Engineer: The target is a ferredoxin from Nitrososphaerota. Its site combines cysteine-rich loops with helices bearing acidic and hydrophobic side chains.

The target sequence: MGRKTKNVSPEPKKNHQNSQSKAFDHNLSVDVDESLCIGCCSCEIIAPKVFTIDKLKMINPKSHVHNQYGASYEKIMDAAETCPTKAIQVGERKSGKKIFPR

The starting minibinder, 94 residues long: SVAERRYRILFRANGGSARRFALQLITMVIRGQDNEAALPNLREDLVDFLTSFVRNATPAERREVERLLAAARRAVRNRNGQEMLDGLLRIVRQ

This is the structural model for those sequences.
Amino acid sequence: MGRKTKNVSPEPKKNHQNSQSKAFDHNLSVDVDESLCIGCCSCEIIAPKVFTIDKLKMINPKSHVHNQYGASYEKIMDAAETCPTKAIQVGERKSGKKIFPR
Amino acid sequence: SVAERRYRILFRANGGSARRFALQLITMVIRGQDNEAALPNLREDLVDFLTSFVRNATPAERREVERLLAAARRAVRNRNGQEMLDGLLRIVRQ
Repeated sequence: MGRKTKNVSPEPKKNHQNSQSKAFDHNLSVDVDESLCIGCCSCEIIAPKVFTIDKLKMINPKSHVHNQYGASYEKIMDAAETCPTKAIQVGERKSGKKIFPR
Repeated sequence: SVAERRYRILFRANGGSARRFALQLITMVIRGQDNEAALPNLREDLVDFLTSFVRNATPAERREVERLLAAARRAVRNRNGQEMLDGLLRIVRQ
């Protein structure tokens, strides 16, 4: 009689921080190439639940992804396409296939 | 076109405001002028954004953006930033 099944998740390391709210369940992997990022904040304005600019750095603040699942596919692509240096890279998480830049 | 869609996204993200749009482009110049890896894409994209703006702008909006770009041009001392602003001023003054 298995009335109670303990779903024993192995304690994932620090990358299981559960800080990422899974508002959207897409198969995207989003990344910022810091060498190309100029910290212009377009991406944070367009998709603030995905991208943040580290405002505590006084010199060369960069965008980084704080929640892979924080916006729709379309909003993520809008941010990537409007990035003036094309620093935002989008791929398929499972396959590694590149979606953007094209 | 892709350039027109990218312009519309950026302009709307700036509240549909010509003033905020201009300040965003100036920010891109200032933040990017010393990043050699970013310059090729940045130069191209600044031109595309402003060209699309000019095609869609009222005369008043165009004058506002020109004023802001000219003020930025007077303030910027970096050679790359000056070059980018000179190119943008050429576009908005056509």

Analyst: All structures and binding outcomes here are computed rather than measured. Each design makes substitutions in the incumbent, the best binder so far.

Engineer: What does L10Y+R31I do to binding?

Analyst: Decline, predicted to be large. Originally, Leu10 in binder helix 1 grazes target Ser42 and Thr82, while Arg31 in helix 2 rests on target Ile38 and hydrogen-bonds to the Gly39 backbone. The new design cannot be placed reliably, and neither substitution can be blamed alone.

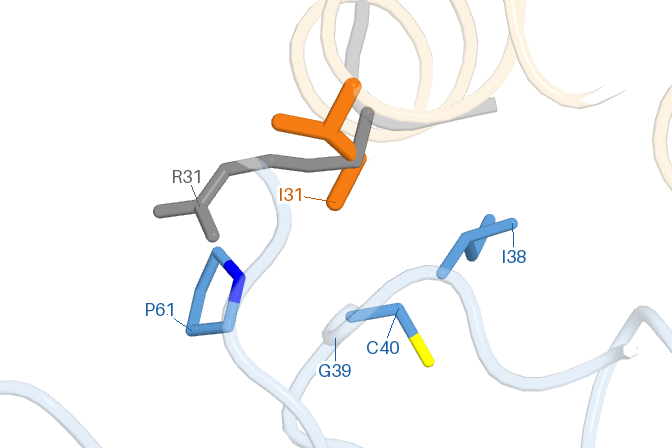
R31I near target Ile38, Gly39, Cys40 and Pro61, with the old side chain gray, the new one orange and target residues blue. Throughout, dashed lines are the polar contacts of just the one model drawn; a bond that most other predictions lack is treated as absent in the text.

Engineer: What verdict would you give R31S?

Analyst: Unfavourable; predicted binding goes down. Serine still touches target Ile38 but loses the Gly39 hydrogen bond, probably because it is too short. A new contact between binder Thr27 and target Cys40 does not compensate.

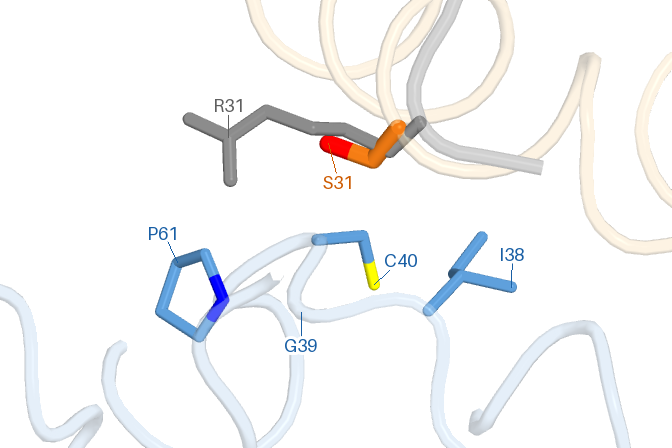
R31S beside target Ile38 and Gly39.

Engineer: How is binding affected by L42P+D45N?

Analyst: Negatively, in the model. In binder helix 3, proline loses leucine's packing against target Ile38 and Pro84, and its backbone hydrogen bond to Pro84. Asparagine trades aspartate's salt bridge with target Lys86 for a bond to the Pro84 backbone. Proline, which lacks a backbone NH, is a plausible culprit, but its effect is not isolated.

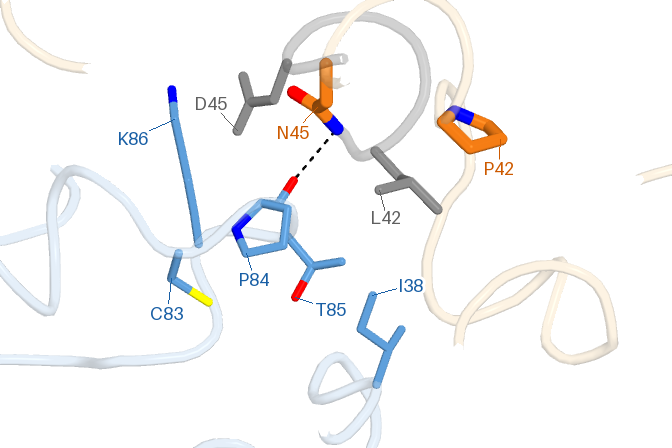
L42P+D45N near target Ile38, Pro84 and Lys86.

Engineer: Is binding better after R5L, or not?

Analyst: It is predicted to be worse. Arg5 in binder helix 1 forms a salt bridge with target Glu81, whereas uncharged leucine finds no lasting partner. That loss probably matters, although contacts also shift elsewhere.

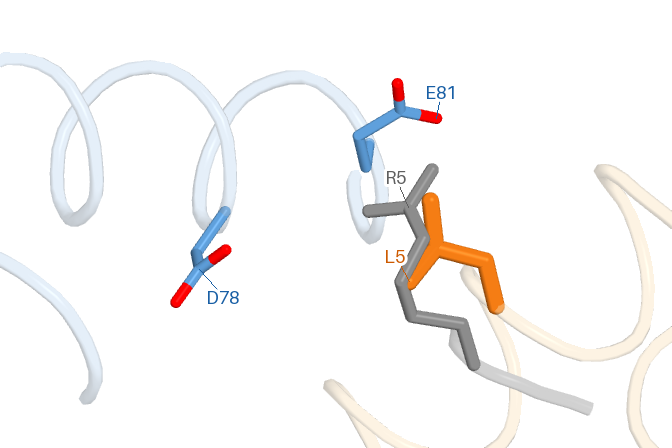
R5L beside target Asp78 and Glu81.

Engineer: Is N35Y+F49W better, worse or the same as the incumbent?

Analyst: Worse, by prediction. In a binder loop, Tyr35 keeps asparagine's contacts with target Ser35 and Ile38 and adds Leu36. In helix 3, Trp49 lies against target Thr82, as phenylalanine does. Binder Arg6, Ile9 and Ala38 each lose some packing, so the added bulk may disturb the fit.

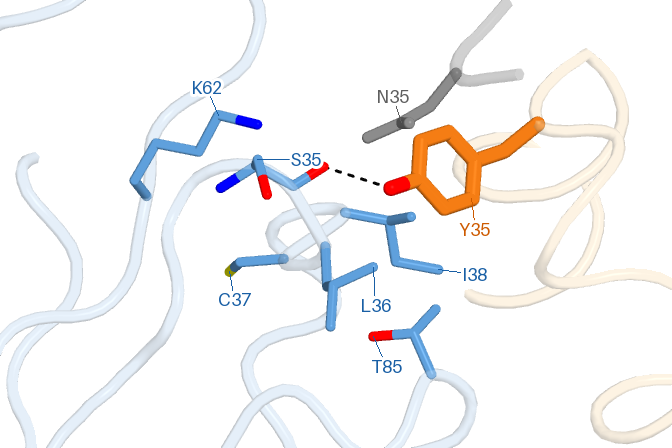
N35Y near target Ser35, Leu36 and Ile38.

Engineer: Is Q24H+N56H worse at binding than the incumbent?

Analyst: No, it is predicted to be better, and it becomes the incumbent. His24 in binder helix 2 keeps glutamine's hydrogen bond to the target Cys40 backbone and adds packing against Ser42. Binder position 56, in helix 3, has no persistent contact before or after. That points to the ring at 24, though the two substitutions are not separated.

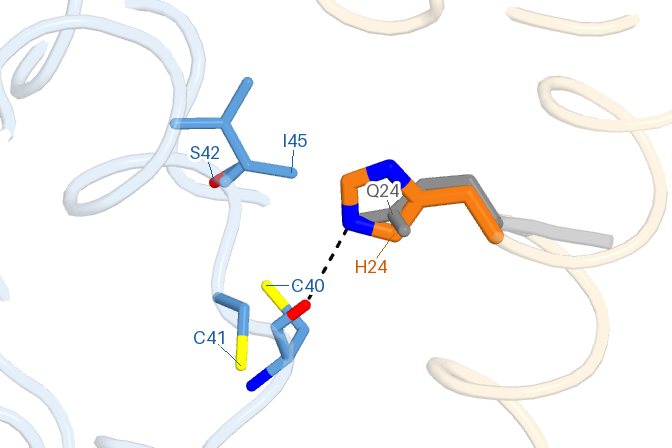
Q24H beside target Cys40 and Ser42.

Engineer: What is the binding consequence of R31M?

Analyst: None, essentially, in the prediction, so the incumbent stays. Methionine gives up arginine's contact with target Ile38 and its bond to Gly39, but lies against Gly39 and Pro61. Packing by a long side chain seems an adequate replacement.

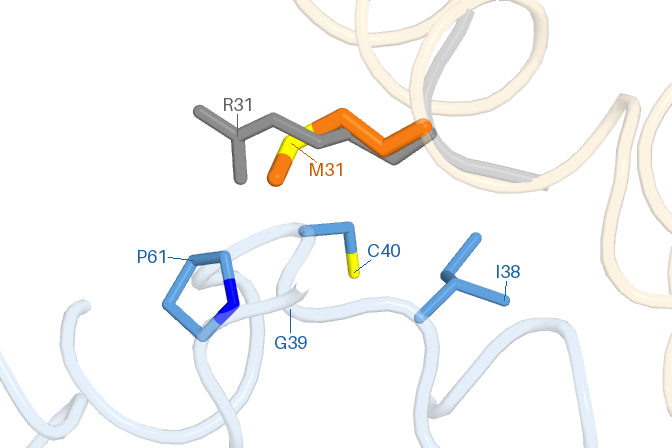
R31M near target Ile38, Gly39 and Pro61.

Engineer: What is your verdict on M28L?

Analyst: Strongly unfavourable; modelled binding falls sharply. Met28 in binder helix 2 spans target Cys40 and Pro84, while leucine reaches only Cys40. Binder His24 switches its hydrogen bond from target Cys40 to Ser42, and binder Asn35 loses its bond to target Ser35. Methionine's flexible, unbranched chain may be what bridges the two target loops.

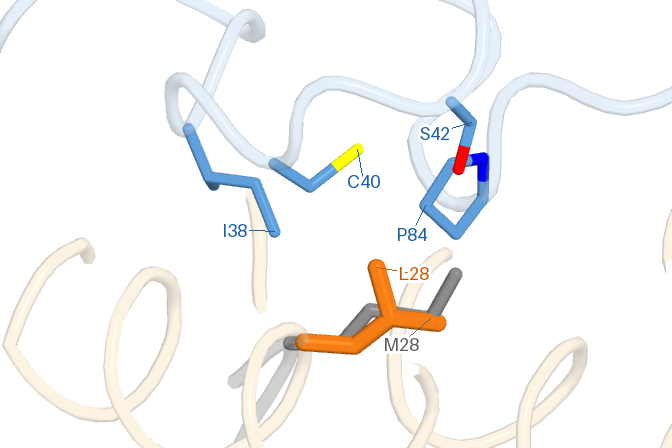
M28L near target Cys40 and Pro84.

Engineer: How does F49Q affect binding?

Analyst: It doesn't really, as modelled. Binder Phe49 only brushes target Thr82 and Pro84 in the incumbent, and glutamine makes no lasting contact. There is apparently little to lose here.

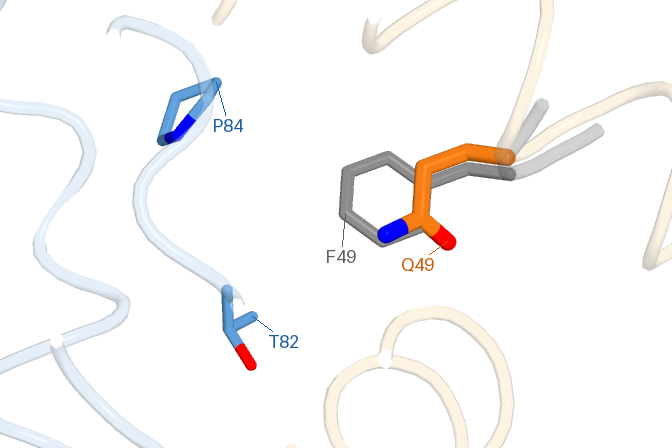
F49Q beside target Thr82 and Pro84.

Engineer: Is binding better after R31Y?

Analyst: Not better; the prediction is about unchanged. Tyrosine lacks arginine's hydrogen bond but covers target Ile38 and Gly39. Taken with methionine and serine, this suggests that reaching Gly39 matters more than charge.

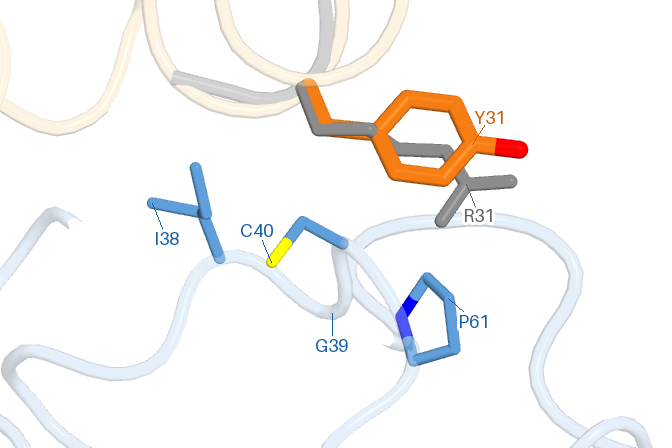
R31Y beside target Ile38 and Gly39.

Engineer: Is R5Y better, worse or the same?

Analyst: Far worse, by prediction. In this incumbent, binder Arg5 forms salt bridges with both target Asp78 and Glu81. Tyrosine offers only a hydrogen bond to Asp78, probably a poor exchange for charge pairing.

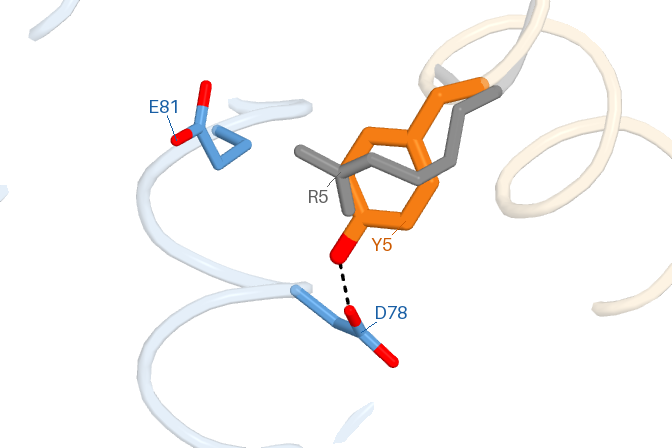
R5Y near target Asp78 and Glu81.

Engineer: Is N41Y worse than the incumbent?

Analyst: No, their computed binding is comparable. Asn41 in binder helix 3 touches target Thr85 and hydrogen-bonds to its backbone. Tyrosine drops the bond but spreads across target Leu36, Thr85 and Lys86, seemingly an even trade.

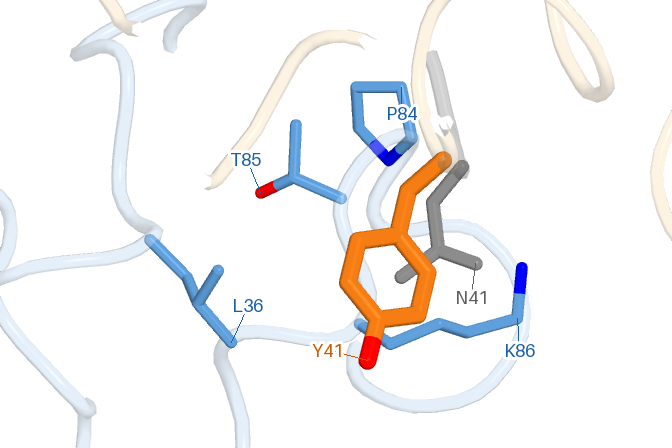
N41Y beside target Leu36, Thr85 and Lys86.

Engineer: Give me a verdict on the effect of R5F.

Analyst: Decline, and a steep one in the model. Phenylalanine cannot form arginine's salt bridges with target Asp78 and Glu81. That is the likely cause, but there is no dependable bound structure to inspect.

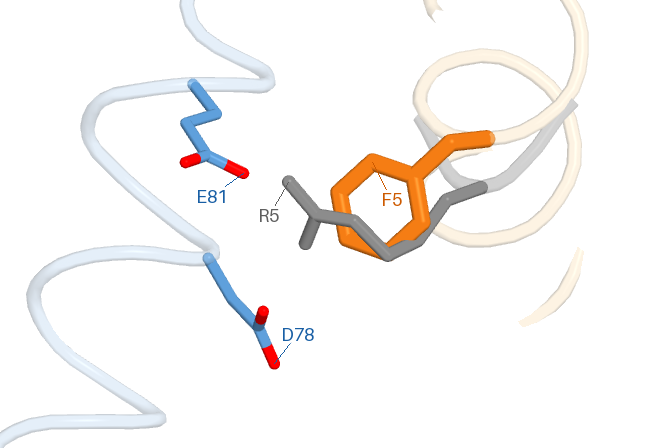
R5F near target Asp78 and Glu81.

Engineer: What verdict does R6L get?

Analyst: Very unfavourable; predicted binding drops a long way. Arg6 in binder helix 1 lies against target Glu81 and hydrogen-bonds to its backbone, despite the like charge of target Lys86 nearby. A leucine side chain cannot donate that bond, which may explain the drop, though this design's placement is uncertain.

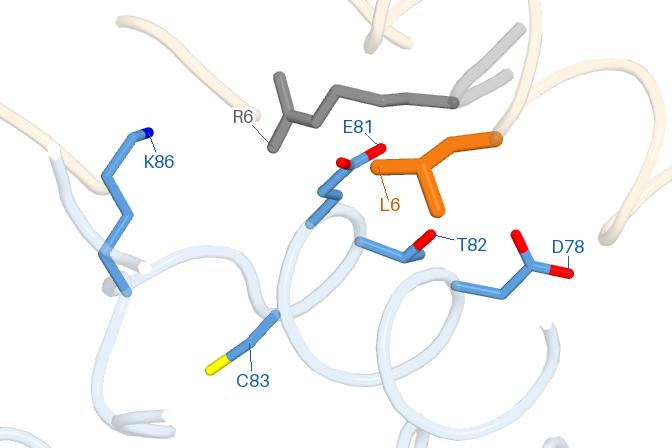
R6L laid onto the earlier design's pose, near target Glu81, Cys83 and Lys86.

Engineer: How is binding affected by R5A?

Analyst: Negatively, the model says. Alanine loses both salt bridges and makes no stable contact. Like leucine, it costs less than the aromatic residues, so a bulky ring may add a penalty beyond the missing charge.

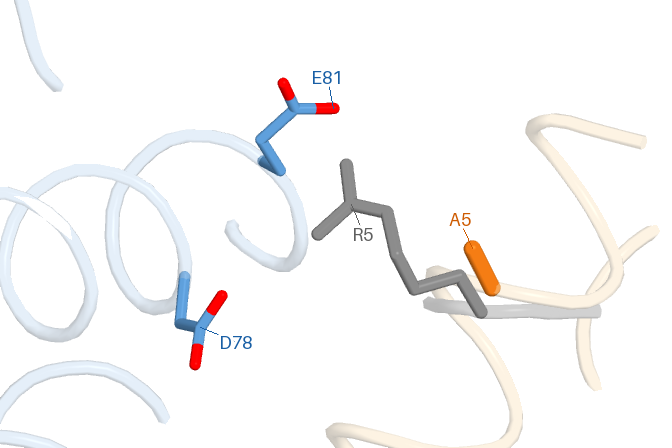
R5A beside target Asp78 and Glu81.

Engineer: Is binding better after A37P+N41F, or not?

Analyst: No, it is expected to stay about level. In binder helix 3, residue 37 only skims target Ser35 and Leu36, whether alanine or proline. Binder Phe41 behaves like tyrosine there, exchanging the hydrogen bond for packing across target Leu36, Thr85 and Lys86. Neither substitution is kept.

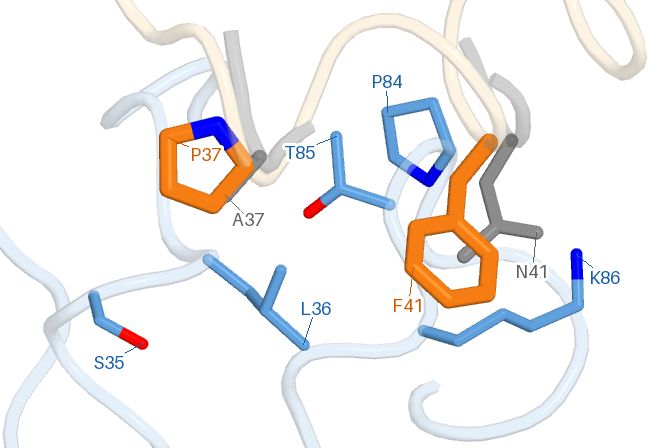
A37P+N41F near target Ser35, Leu36, Thr85 and Lys86.

Engineer: Is D45S better, worse or the same as the incumbent?

Analyst: Better in predicted binding, and it is kept. In binder helix 3, serine gives up the salt bridge with target Lys86, stays against Pro84 and hydrogen-bonds to its backbone. Binder Arg6 gains a bond to the target Cys83 backbone and no longer sits close to Lys86, while binder Leu42 loses its packing on Pro84. A small, neutral donor may suit this loop better than a carboxylate. Asparagine makes the same Pro84 contacts in L42P+D45N, which adds to the suspicion of proline there.

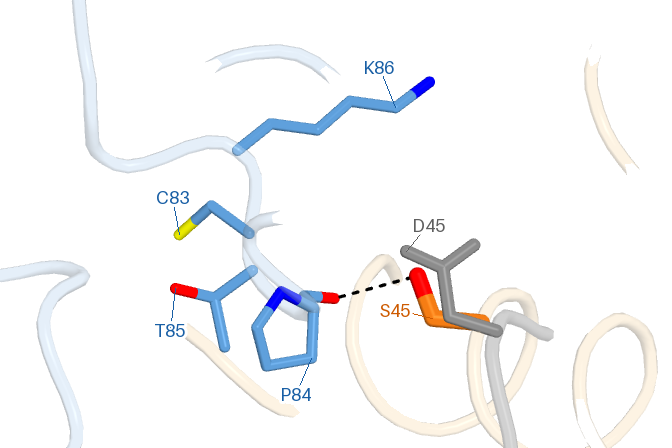
D45S beside target Cys83, Pro84, Thr85 and Lys86.

Engineer: Which design is best overall?

Analyst: The one carrying Q24H+D45S+N56H. It is predicted to bind far better than the starting design, with a confidently modelled interface.

Its sequence: SVAERRYRILFRANGGSARRFALHLITMVIRGQDNEAALPNLRESLVDFLTSFVRHATPAERREVERLLAAARRAVRNRNGQEMLDGLLRIVRQ

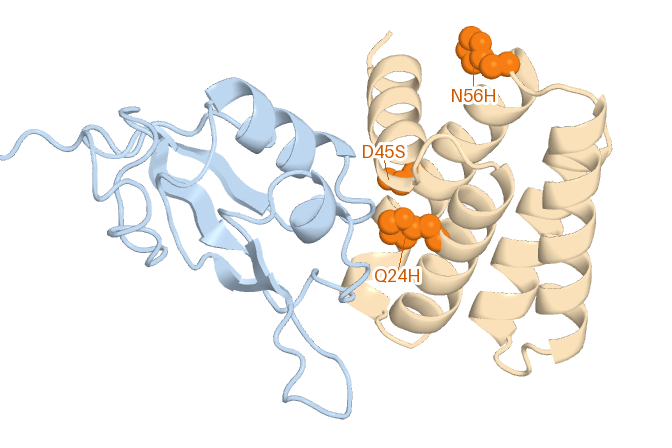
The whole final complex, with the target pale blue, the binder pale orange and the side chains that differ from the start as orange spheres.

Engineer: What does this target want from a binder?

Analyst: The predictions favor arginine at binder position 5, pairing with target Asp78 and Glu81, and at position 6, bonding to the backbone of target Glu81 and Cys83. They favor methionine at binder position 28, bridging target Cys40 and Pro84, and a small hydrogen-bond donor such as serine at 45. Binder His24 appears useful against target Cys40 and Ser42, though its benefit is seen only together with N56H.

Binder position 31 seems to need enough reach to meet target Gly39, which arginine, methionine and tyrosine all provide. Binder Ile9 and Leu42 supply hydrophobic packing, although neither is varied alone. There is more freedom at binder position 41, which accepts aromatic rings, and at 49, which accepts glutamine.

In the binder, the predictions argue against uncharged residues at 5, especially aromatic ones, against leucine at 6 or 28, and against serine at 31. More tentatively, they also discourage proline at 42.